Designing a minibinder for the spotted leaf protein of Medicago truncatula

The target is the spotted leaf protein of the legume Medicago truncatula, or possibly one domain of it. The site is a largely helical surface where hydrophobic side chains lie among several lysines. The binder has 65 residues in four helices. Nothing here was tested in the laboratory: every structure and every effect on binding is a model's prediction.

Target sequence: MEKILEVAKQTERNRTCMVKVGVTKTMIMVIKKKFKQGNTIGLEEALKITRLLWNEATINNRVKLLVGKNMDFMNLLTWILKIYIDNNNFEMVNEVMPVLKLTIDVVDSNLLRNLNIEFFITFSKQAIKSVLHVLIETCPFGWKPNEDHGSGRSNQTH

Starting binder: MSEKKKEFLEKFGLDGFSKEELEEFVDNNSPDELAEKLIERAKEKEGPKDAYRDLFIGIMDVLSE

In silico complex, binder last:
């Protein structure tokens, strides 16, 4: 894994060659395996390699065509992401999310439109309460110009 | 407040809610209903074609900050 990561970091031609020989399919299998094993270090390395390859696909149309559509990979990443969100492991959320965003950008626009609706509905429903609770806890509500203070909060306490 | 959280509130029409109103909105609706209501708010002028993509990206941006 470390040697593969070093090769992927070196040049655009290395990344293109890796995609041409099918390393993207291999990385999907490795990500699934490392996640099932609970091997966070190995998973992080696999995600970094994959991010470099998918980033090449967003800026190189020839590579983009070779990567192609992969709904199974989008589903896998979404499943992994949900588990890390549920476990409050935002360090790993930050490792998975860039790969998922790049995967979305690589998928063909017409296919993405048809699959995005169902895919995004499913994920959004799983995470939406968590996001709204984050907004409730962290956003300043009620500071509109005609609300002027912090007095008047009398309460019932039992 | 982060720019991503502000963009989320504005994009989905939540910037007019008080904290208590948002709490009730979350508590009184299922995840299915919440997603549909936020999508409807984002489609105000006839369904942006990527409204669910925007919801998904917004969720990820908020959680990553």
């Amino acid at each position: 894994m470390e040697k593969i990561l070093e090769v992927a970091k070196q040049t655009e031609r290395n990344r293109t060659c890796m995609v041409k020989v099918g390393v993207t399919k291999t990385m999907i299998m490795v990500i699934k395996k490392k996640f099932k094993q609970g091997n966070t270090i190995g998973l992080e390395e696999a995600l970094k390699i994959t991010r470099l390859l998918w980033n090449e696909a967003t800026i190189n149309n020839r590579v983009k065509l070779l990567v192609g559509k992969n709904m199974d990979f989008m589903n896998l990443l979404t499943w992994i992401l949900k588990i890390y969100i549920d476990n409050n492991n935002f360090e790993m959320v930050n490792e998975v999310m860039p790969v998922l965003k790049l995967t979305i950008d690589v998928v063909d626009s017409n296919l993405l439109r048809n699959l995005n609706i169902e895919f995004f509905i499913t994920f959004s429903k799983q995470a939406i309460k968590s996001v709204l609770h984050v907004l409730i806890e962290t956003c300043p509500f009620g500071w509109k110009p005609n609300e002027d203070h912090g007095s008047g909060r009398s309460n019932q306490t039992h | 407040m982060s720019e991503k959280k502000k963009e989320f509130l504005e994009k989905f029409g939540l910037d007019g809610f008080s904290k208590e109103e948002l709490e009730e909105f979350v508590d009184n609706n299922s995840p299915d209903e919440l997603a549909e209501k936020l999508i409807e708010r984002a489609k105000e002028k006839e369904g942006p074609k990527d409204a669910y993509r925007d919801l998904f990206i917004g969720i990820m941006d908020v959680l990553s900050e």

At the start, binder helix 4 lies along target residues such as M97, F120, F123 and V131. Helix 3 meets the target's K125, I128 and K129, while helices 1 and 2 reach its L135, I136 and C139. Each round makes a change to the parent sequence, meaning the best design so far, and is judged against it.

Round 1. Binder P31, in helix 3, rests against target K129. Is P31D predicted to be a neutral change as far as binding goes?

Result: Yes, neutral, and the parent sequence stays. The aspartate forms a salt bridge with target K129 and also touches K125. A charge pair may gain little where it has to compete with water.

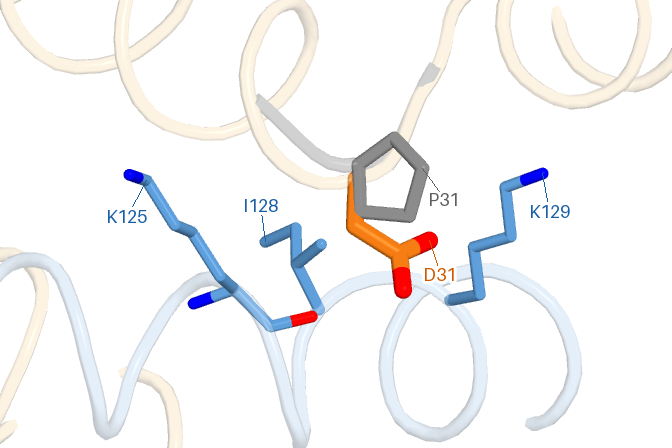
P31D beside target K125, I128 and K129, with the old side chain gray, the new one orange and target residues blue. In every panel, a dashed line is a polar contact in that particular model; the description keeps to bonds found in a majority of the models.

Round 2. Binder G16 sits in a loop and has no lasting contact with the target. What is the predicted verdict on G16A?

Result: Neutral, so it is not kept. The alanine finds no steady partner either. Elsewhere, binder D50 pairs with target R113 and binder K4 nears the like-charged target K101, to no net effect.

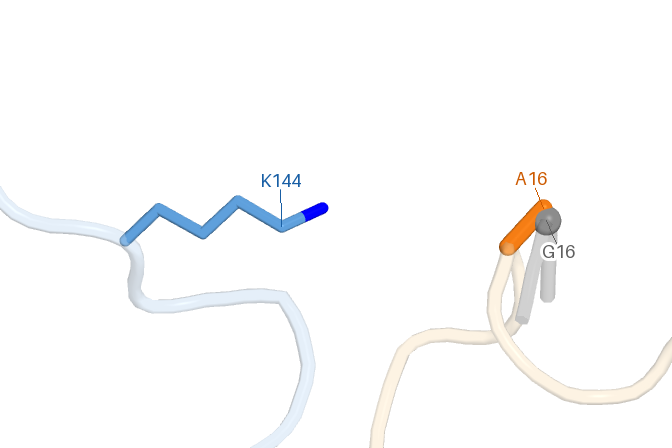
G16A, shown with target K144.

Round 3. Binder R53, in helix 4, leans on target F120. Does R53A hurt or help predicted binding?

Result: Neither, and the parent sequence stands. The alanine only grazes target L112, while other helix 4 residues trade some contacts for others. The arginine seems to contribute little overall.

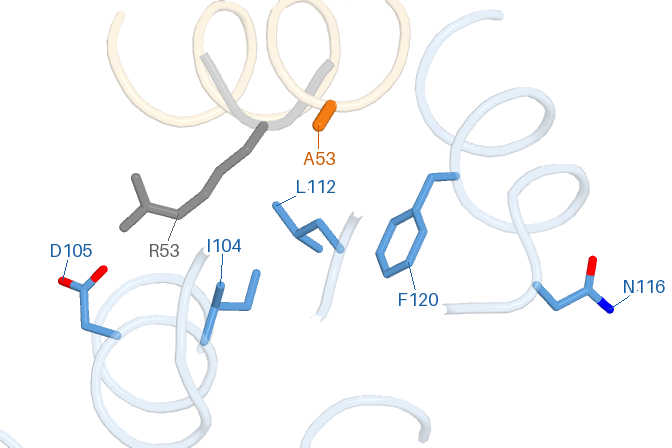
R53A among target I104, D105, L112, N116 and F120.

Round 4. Binder Y52, in helix 4, lies against target F120 and I121. Is Y52K neutral for modelled binding?

Result: No, it is beneficial, and this variant becomes the parent sequence. The lysine touches target I117 and I121 and forms a salt bridge with E118. It probably suits the spot because its carbon chain can cover hydrophobic residues while its charged tip reaches an acid.

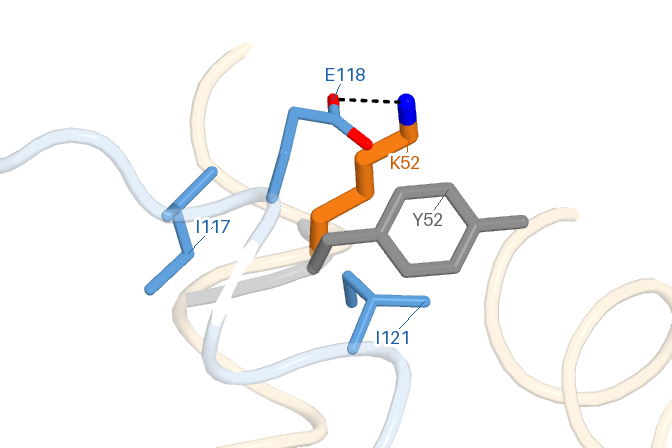
Y52K near target I117, E118 and I121, with the old binder laid onto the new pose.

Round 5. Binder F56, in helix 4, nestles against target F120 and F123. What is the computed verdict on F56W?

Result: Detrimental, and it is dropped. The model cannot place this variant with confidence, so there are no new contacts to read. The larger double ring may not fit where the phenylalanine does.

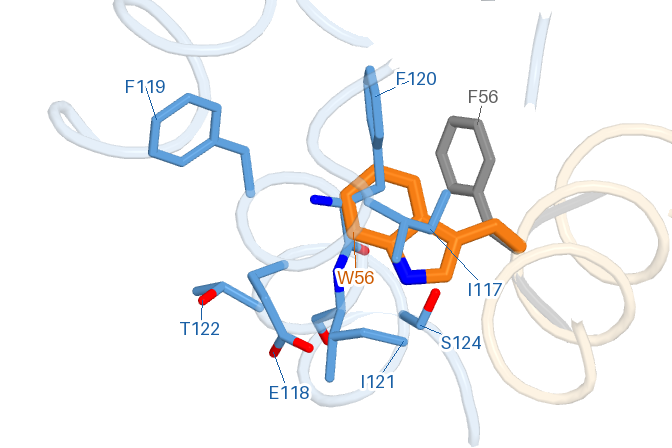
F56W laid onto the earlier design's pose, near target F119, F120, I121 and S124.

Round 6. Binder L63, near the end of helix 4, touches target V131. Is L63I expected to hurt or help binding?

Result: Neither, so leucine stays. The isoleucine keeps target V131 and adds M97. Either shape of this medium-sized hydrophobic side chain appears to serve.

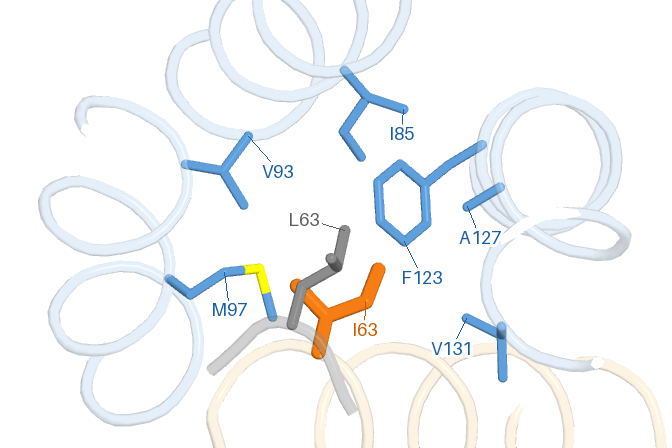
L63I with target I85, M97, F123 and V131.

Round 7. Binder F56 still sits against the rings of target F120 and F123. Is F56K a neutral change in the prediction?

Result: No, it is strongly detrimental and is discarded. Again no reliable pose emerges. A likely cause is the cost of putting a charge among hydrophobic residues, away from water.

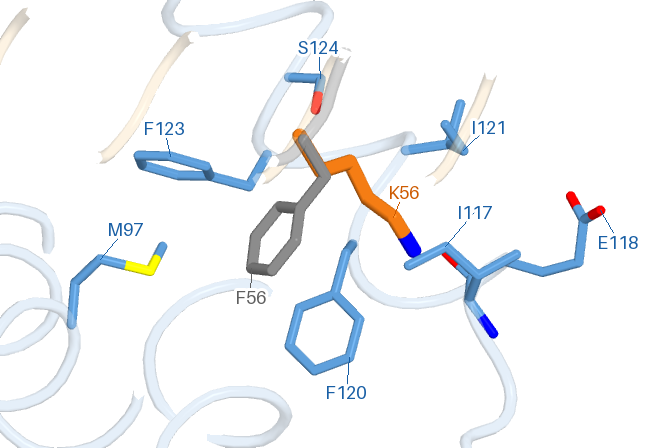
F56K laid onto the earlier design's pose, near target M97, F120, I121 and F123.

Round 8. Binder F8, in helix 1, contacts target V131 and L135. What verdict does the model give F8Y?

Result: Detrimental, and phenylalanine stays. The variant's position on the target is uncertain. Tyrosine adds only a hydroxyl, which suggests that this patch has no room or no partner for a polar tip.

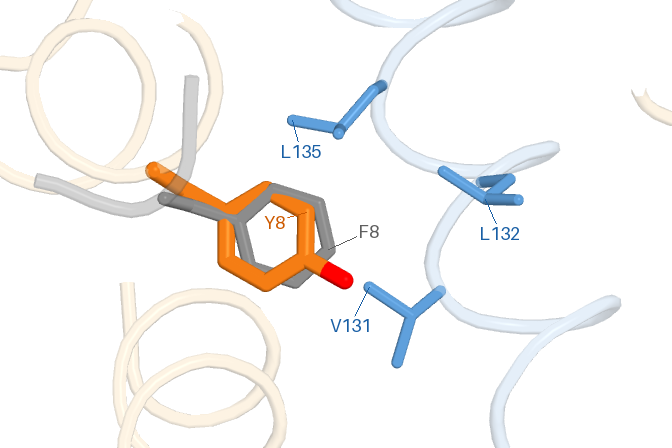
F8Y beside target V131, L132 and L135.

Round 9. In the parent sequence, binder I57 of helix 4 touches target L112. Does I57M hurt or help computed binding?

Result: Neither, and it is not carried forward. The methionine gives up target L112 and merely brushes K101, so the isoleucine's contact seems to be a minor one.

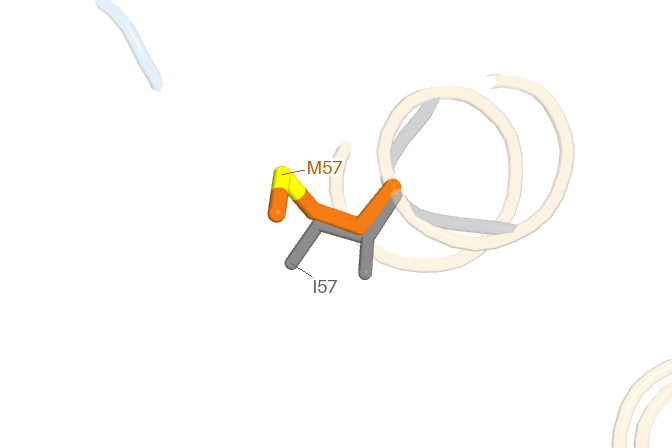
I57M with the old binder laid onto the new pose and no target residue near enough to draw.

Round 10. Binder R53, in helix 4, now lies against target L112. Is R53I predicted to leave binding unchanged?

Result: No, it is strongly beneficial, and the variant becomes the parent sequence. The isoleucine settles against target I117. Binder F56 also gains target L81 and I85, and binder I57 reaches target K101, although the backbone hydrogen bond from binder V26 to target K129 goes. Alanine was neutral here, on an earlier parent sequence, so removing the charge is probably not enough. The gain more likely comes from hydrophobic bulk that helps seat helix 4.

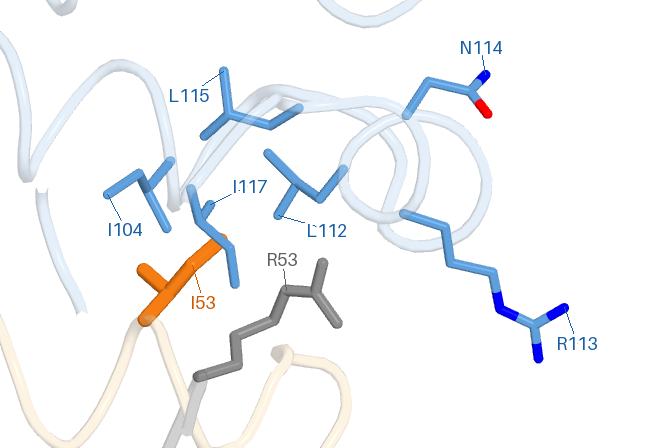
R53I among target I104, L112, R113, L115 and I117.

Round 11. Binder D32, in helix 3, makes a salt bridge with target K125. What is the predicted verdict on D32T?

Result: Neutral, so aspartate remains. The threonine still touches target K125, but the salt bridge is gone, as is the contact between binder A35 and that lysine. As in round 1, a charge pair on this side seems to count for little.

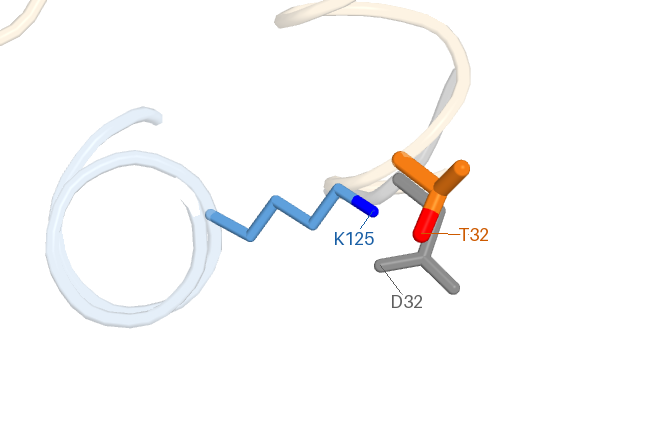
D32T next to target K125.

Round 12. Binder L38, in helix 3, rests on target I128. Would L38A hurt or help binding in the model?

Result: Neither, and the parent sequence holds. The alanine hardly reaches target I128, binder F25 picks up target L132, and binder D32 loses its salt bridge. Other binder residues also cover target I128, which may make this leucine dispensable.

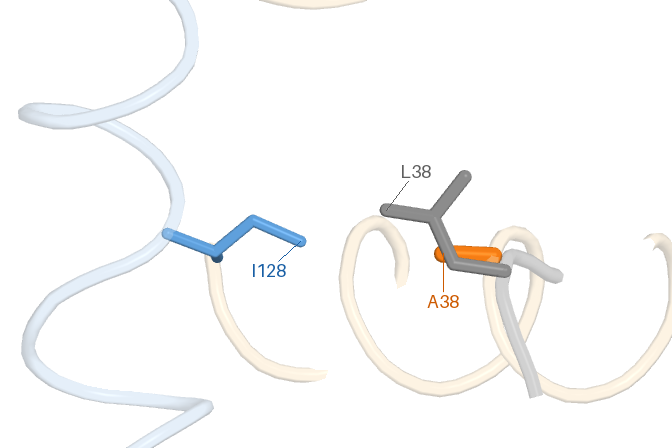
L38A next to target I128.

Round 13. Binder K5, in helix 1, lies along target L135, T138 and C139. Is K5Q neutral as far as predicted binding goes?

Result: Yes, neutral, and it is set aside. The glutamine keeps target L135 and makes a hydrogen bond to T138, but loses C139. A long polar side chain appears to suffice without a charge.

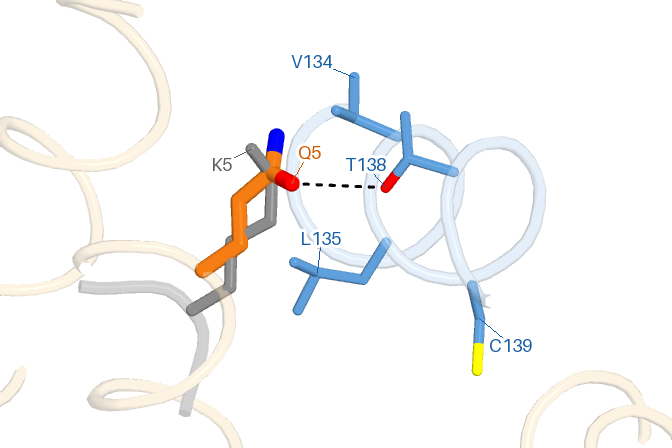
K5Q with target V134, L135, T138 and C139.

Round 14. Binder F8 touches target V131 and L135 as before, but the parent sequence now carries I53. What is the modelled verdict on F8Y in this setting?

Result: Strongly detrimental, so it is dropped again. This time there is a pose to inspect: the tyrosine keeps target L135 but loses V131, and binder F56 loses target M97. Contacts gained elsewhere do not compensate. Setbacks on two parent sequences strengthen the inference that a hydroxyl suits this hydrophobic patch poorly.

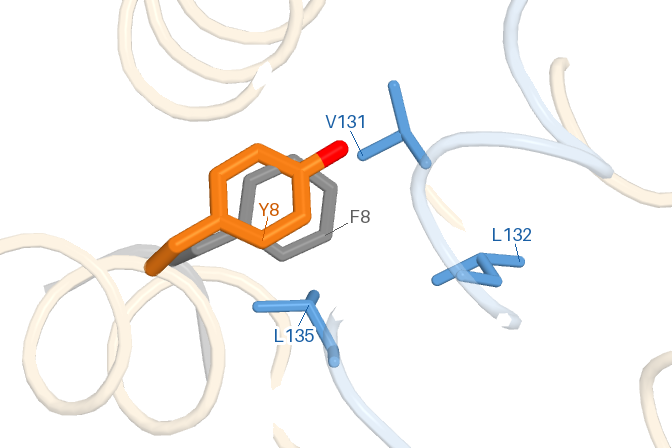
F8Y in the parent sequence carrying I53, beside target V131, L132 and L135.

Round 15. Binder L55, in helix 4, sits against target S124 and I128. Is L55Y predicted to hurt or help binding?

Result: It hurts badly, and leucine stays. The tyrosine keeps both partners, adds target I121 and makes a hydrogen bond to S124. However, binder F56 comes away from target L81 and I85. The bulky ring may shift helix 4, so that a local gain costs deeper packing.

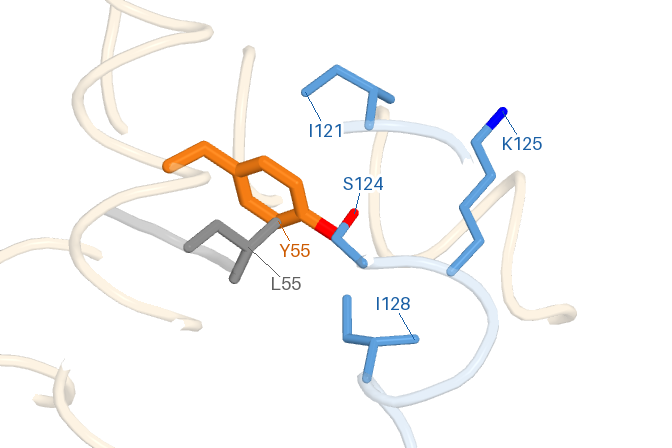
L55Y among target I121, S124, K125 and I128.

Round 16. Binder D50, near the start of helix 4, makes only glancing contact with target I117. Is D50K expected to be neutral for binding?

Result: No, it is beneficial, and this becomes the parent sequence. The lysine lies against target I104. Next door, binder K49 now touches target R113 and makes hydrogen bonds to the backbone of R113 and L115, while helix 1 loses some contact. Lysine's carbon chain probably suits these hydrophobic surroundings better than a short acid, and the anchoring of K49 may add to the gain.

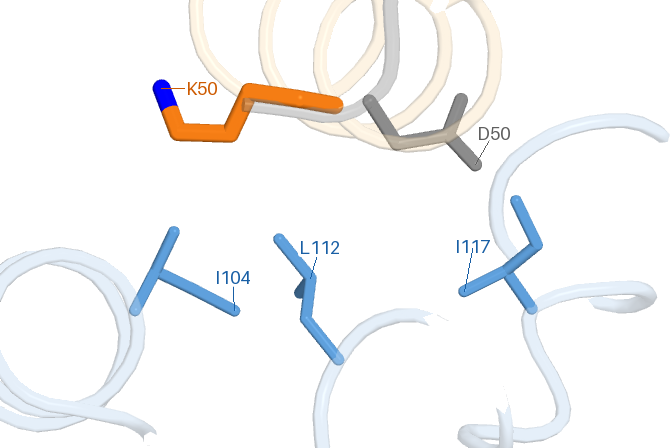
D50K with target I104, L112 and I117.

Round 17. Binder I59, in helix 4, fits against target S124, I128 and V131. What is the computed verdict on I59S?

Result: Strongly detrimental, and it is not kept. The serine only skims target I128 and V131, and binder L63 loses target F123. A small polar side chain likely leaves a hollow in the hydrophobic middle of the interface.

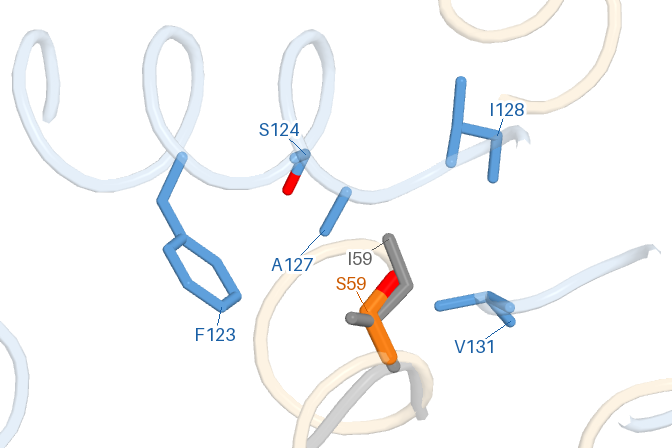
I59S among target F123, S124, A127, I128 and V131.

Round 18. Binder F56 is now surrounded by target L81, I85, M97, F119, F120 and F123. Does F56I hurt or help predicted binding?

Result: Neither, so phenylalanine remains. The isoleucine touches target I117, F120 and I121 instead, and binder F8 gains target V131 and L132. The contacts do not fully explain why leaving the pocket costs so little. Taken with tryptophan and lysine, tried on an earlier parent sequence, this suggests that the position needs a hydrophobic side chain of moderate size, but not necessarily a ring.

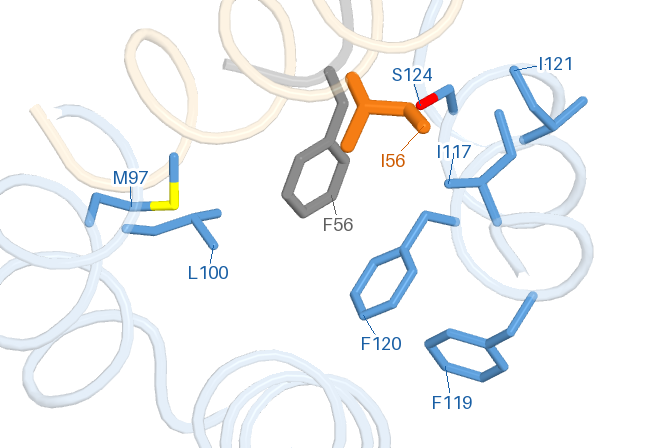
F56I with target M97, I117, F119, F120 and I121.

Round 19. Binder E23, in helix 2, touches target I136. Is E23Q a neutral change for modelled binding?

Result: Yes, neutral, and the parent sequence stays. The glutamine makes the same contact, which presumably depends on the side chain's length more than its charge.

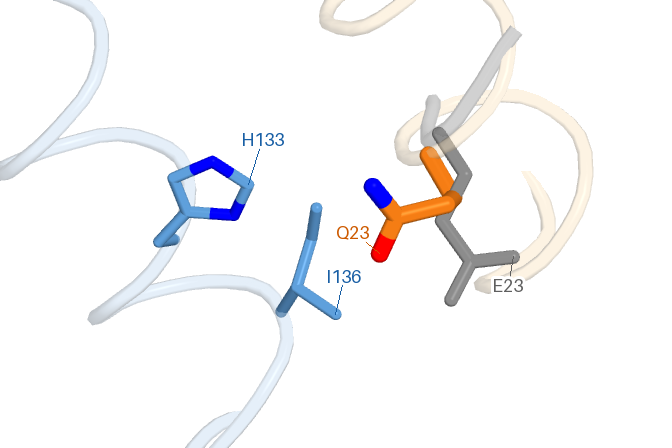
E23Q beside target H133 and I136.

The best design overall is the one from round 16, carrying Y52K, R53I and D50K. It is predicted to bind far better than the starting binder, and the model is confident of its interface.

Final binder: MSEKKKEFLEKFGLDGFSKEELEEFVDNNSPDELAEKLIERAKEKEGPKKAKIDLFIGIMDVLSE

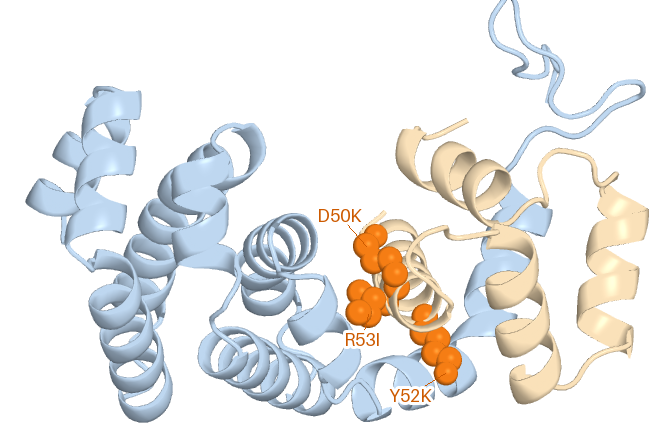
The whole final complex, with the target pale blue, the binder pale orange and the side chains that differ from the start as orange spheres.

What does this target want from a binder? The predictions favor a hydrophobic face on helix 4, led by binder positions 53, 56 and 59. At 53 they favor isoleucine, which in the final model meets target I104, L112, I117 and F120. At 56, phenylalanine or isoleucine serves, and at 59 isoleucine covers target I128 and V131. Leucine at 55, leucine or isoleucine at 63, and helix 1's phenylalanine at 8, against target L135, support this core.

At the start of helix 4, the predictions favor lysine at binder positions 50 and 52, with the carbon chains lying against target I104, I117 and I121. The salt bridge from binder K52 to target E118 is absent from the final model, so that packing may be the more durable feature. Binder positions 5, 16, 23, 31, 32, 38 and 57 tolerate the changes tried, and adding or removing a salt bridge to target K129 or K125 makes little predicted difference.

The predictions argue against a charge or an oversized ring at binder position 56, a small polar residue at 59, and tyrosine at 8 or 55, even where it brings a new hydrogen bond.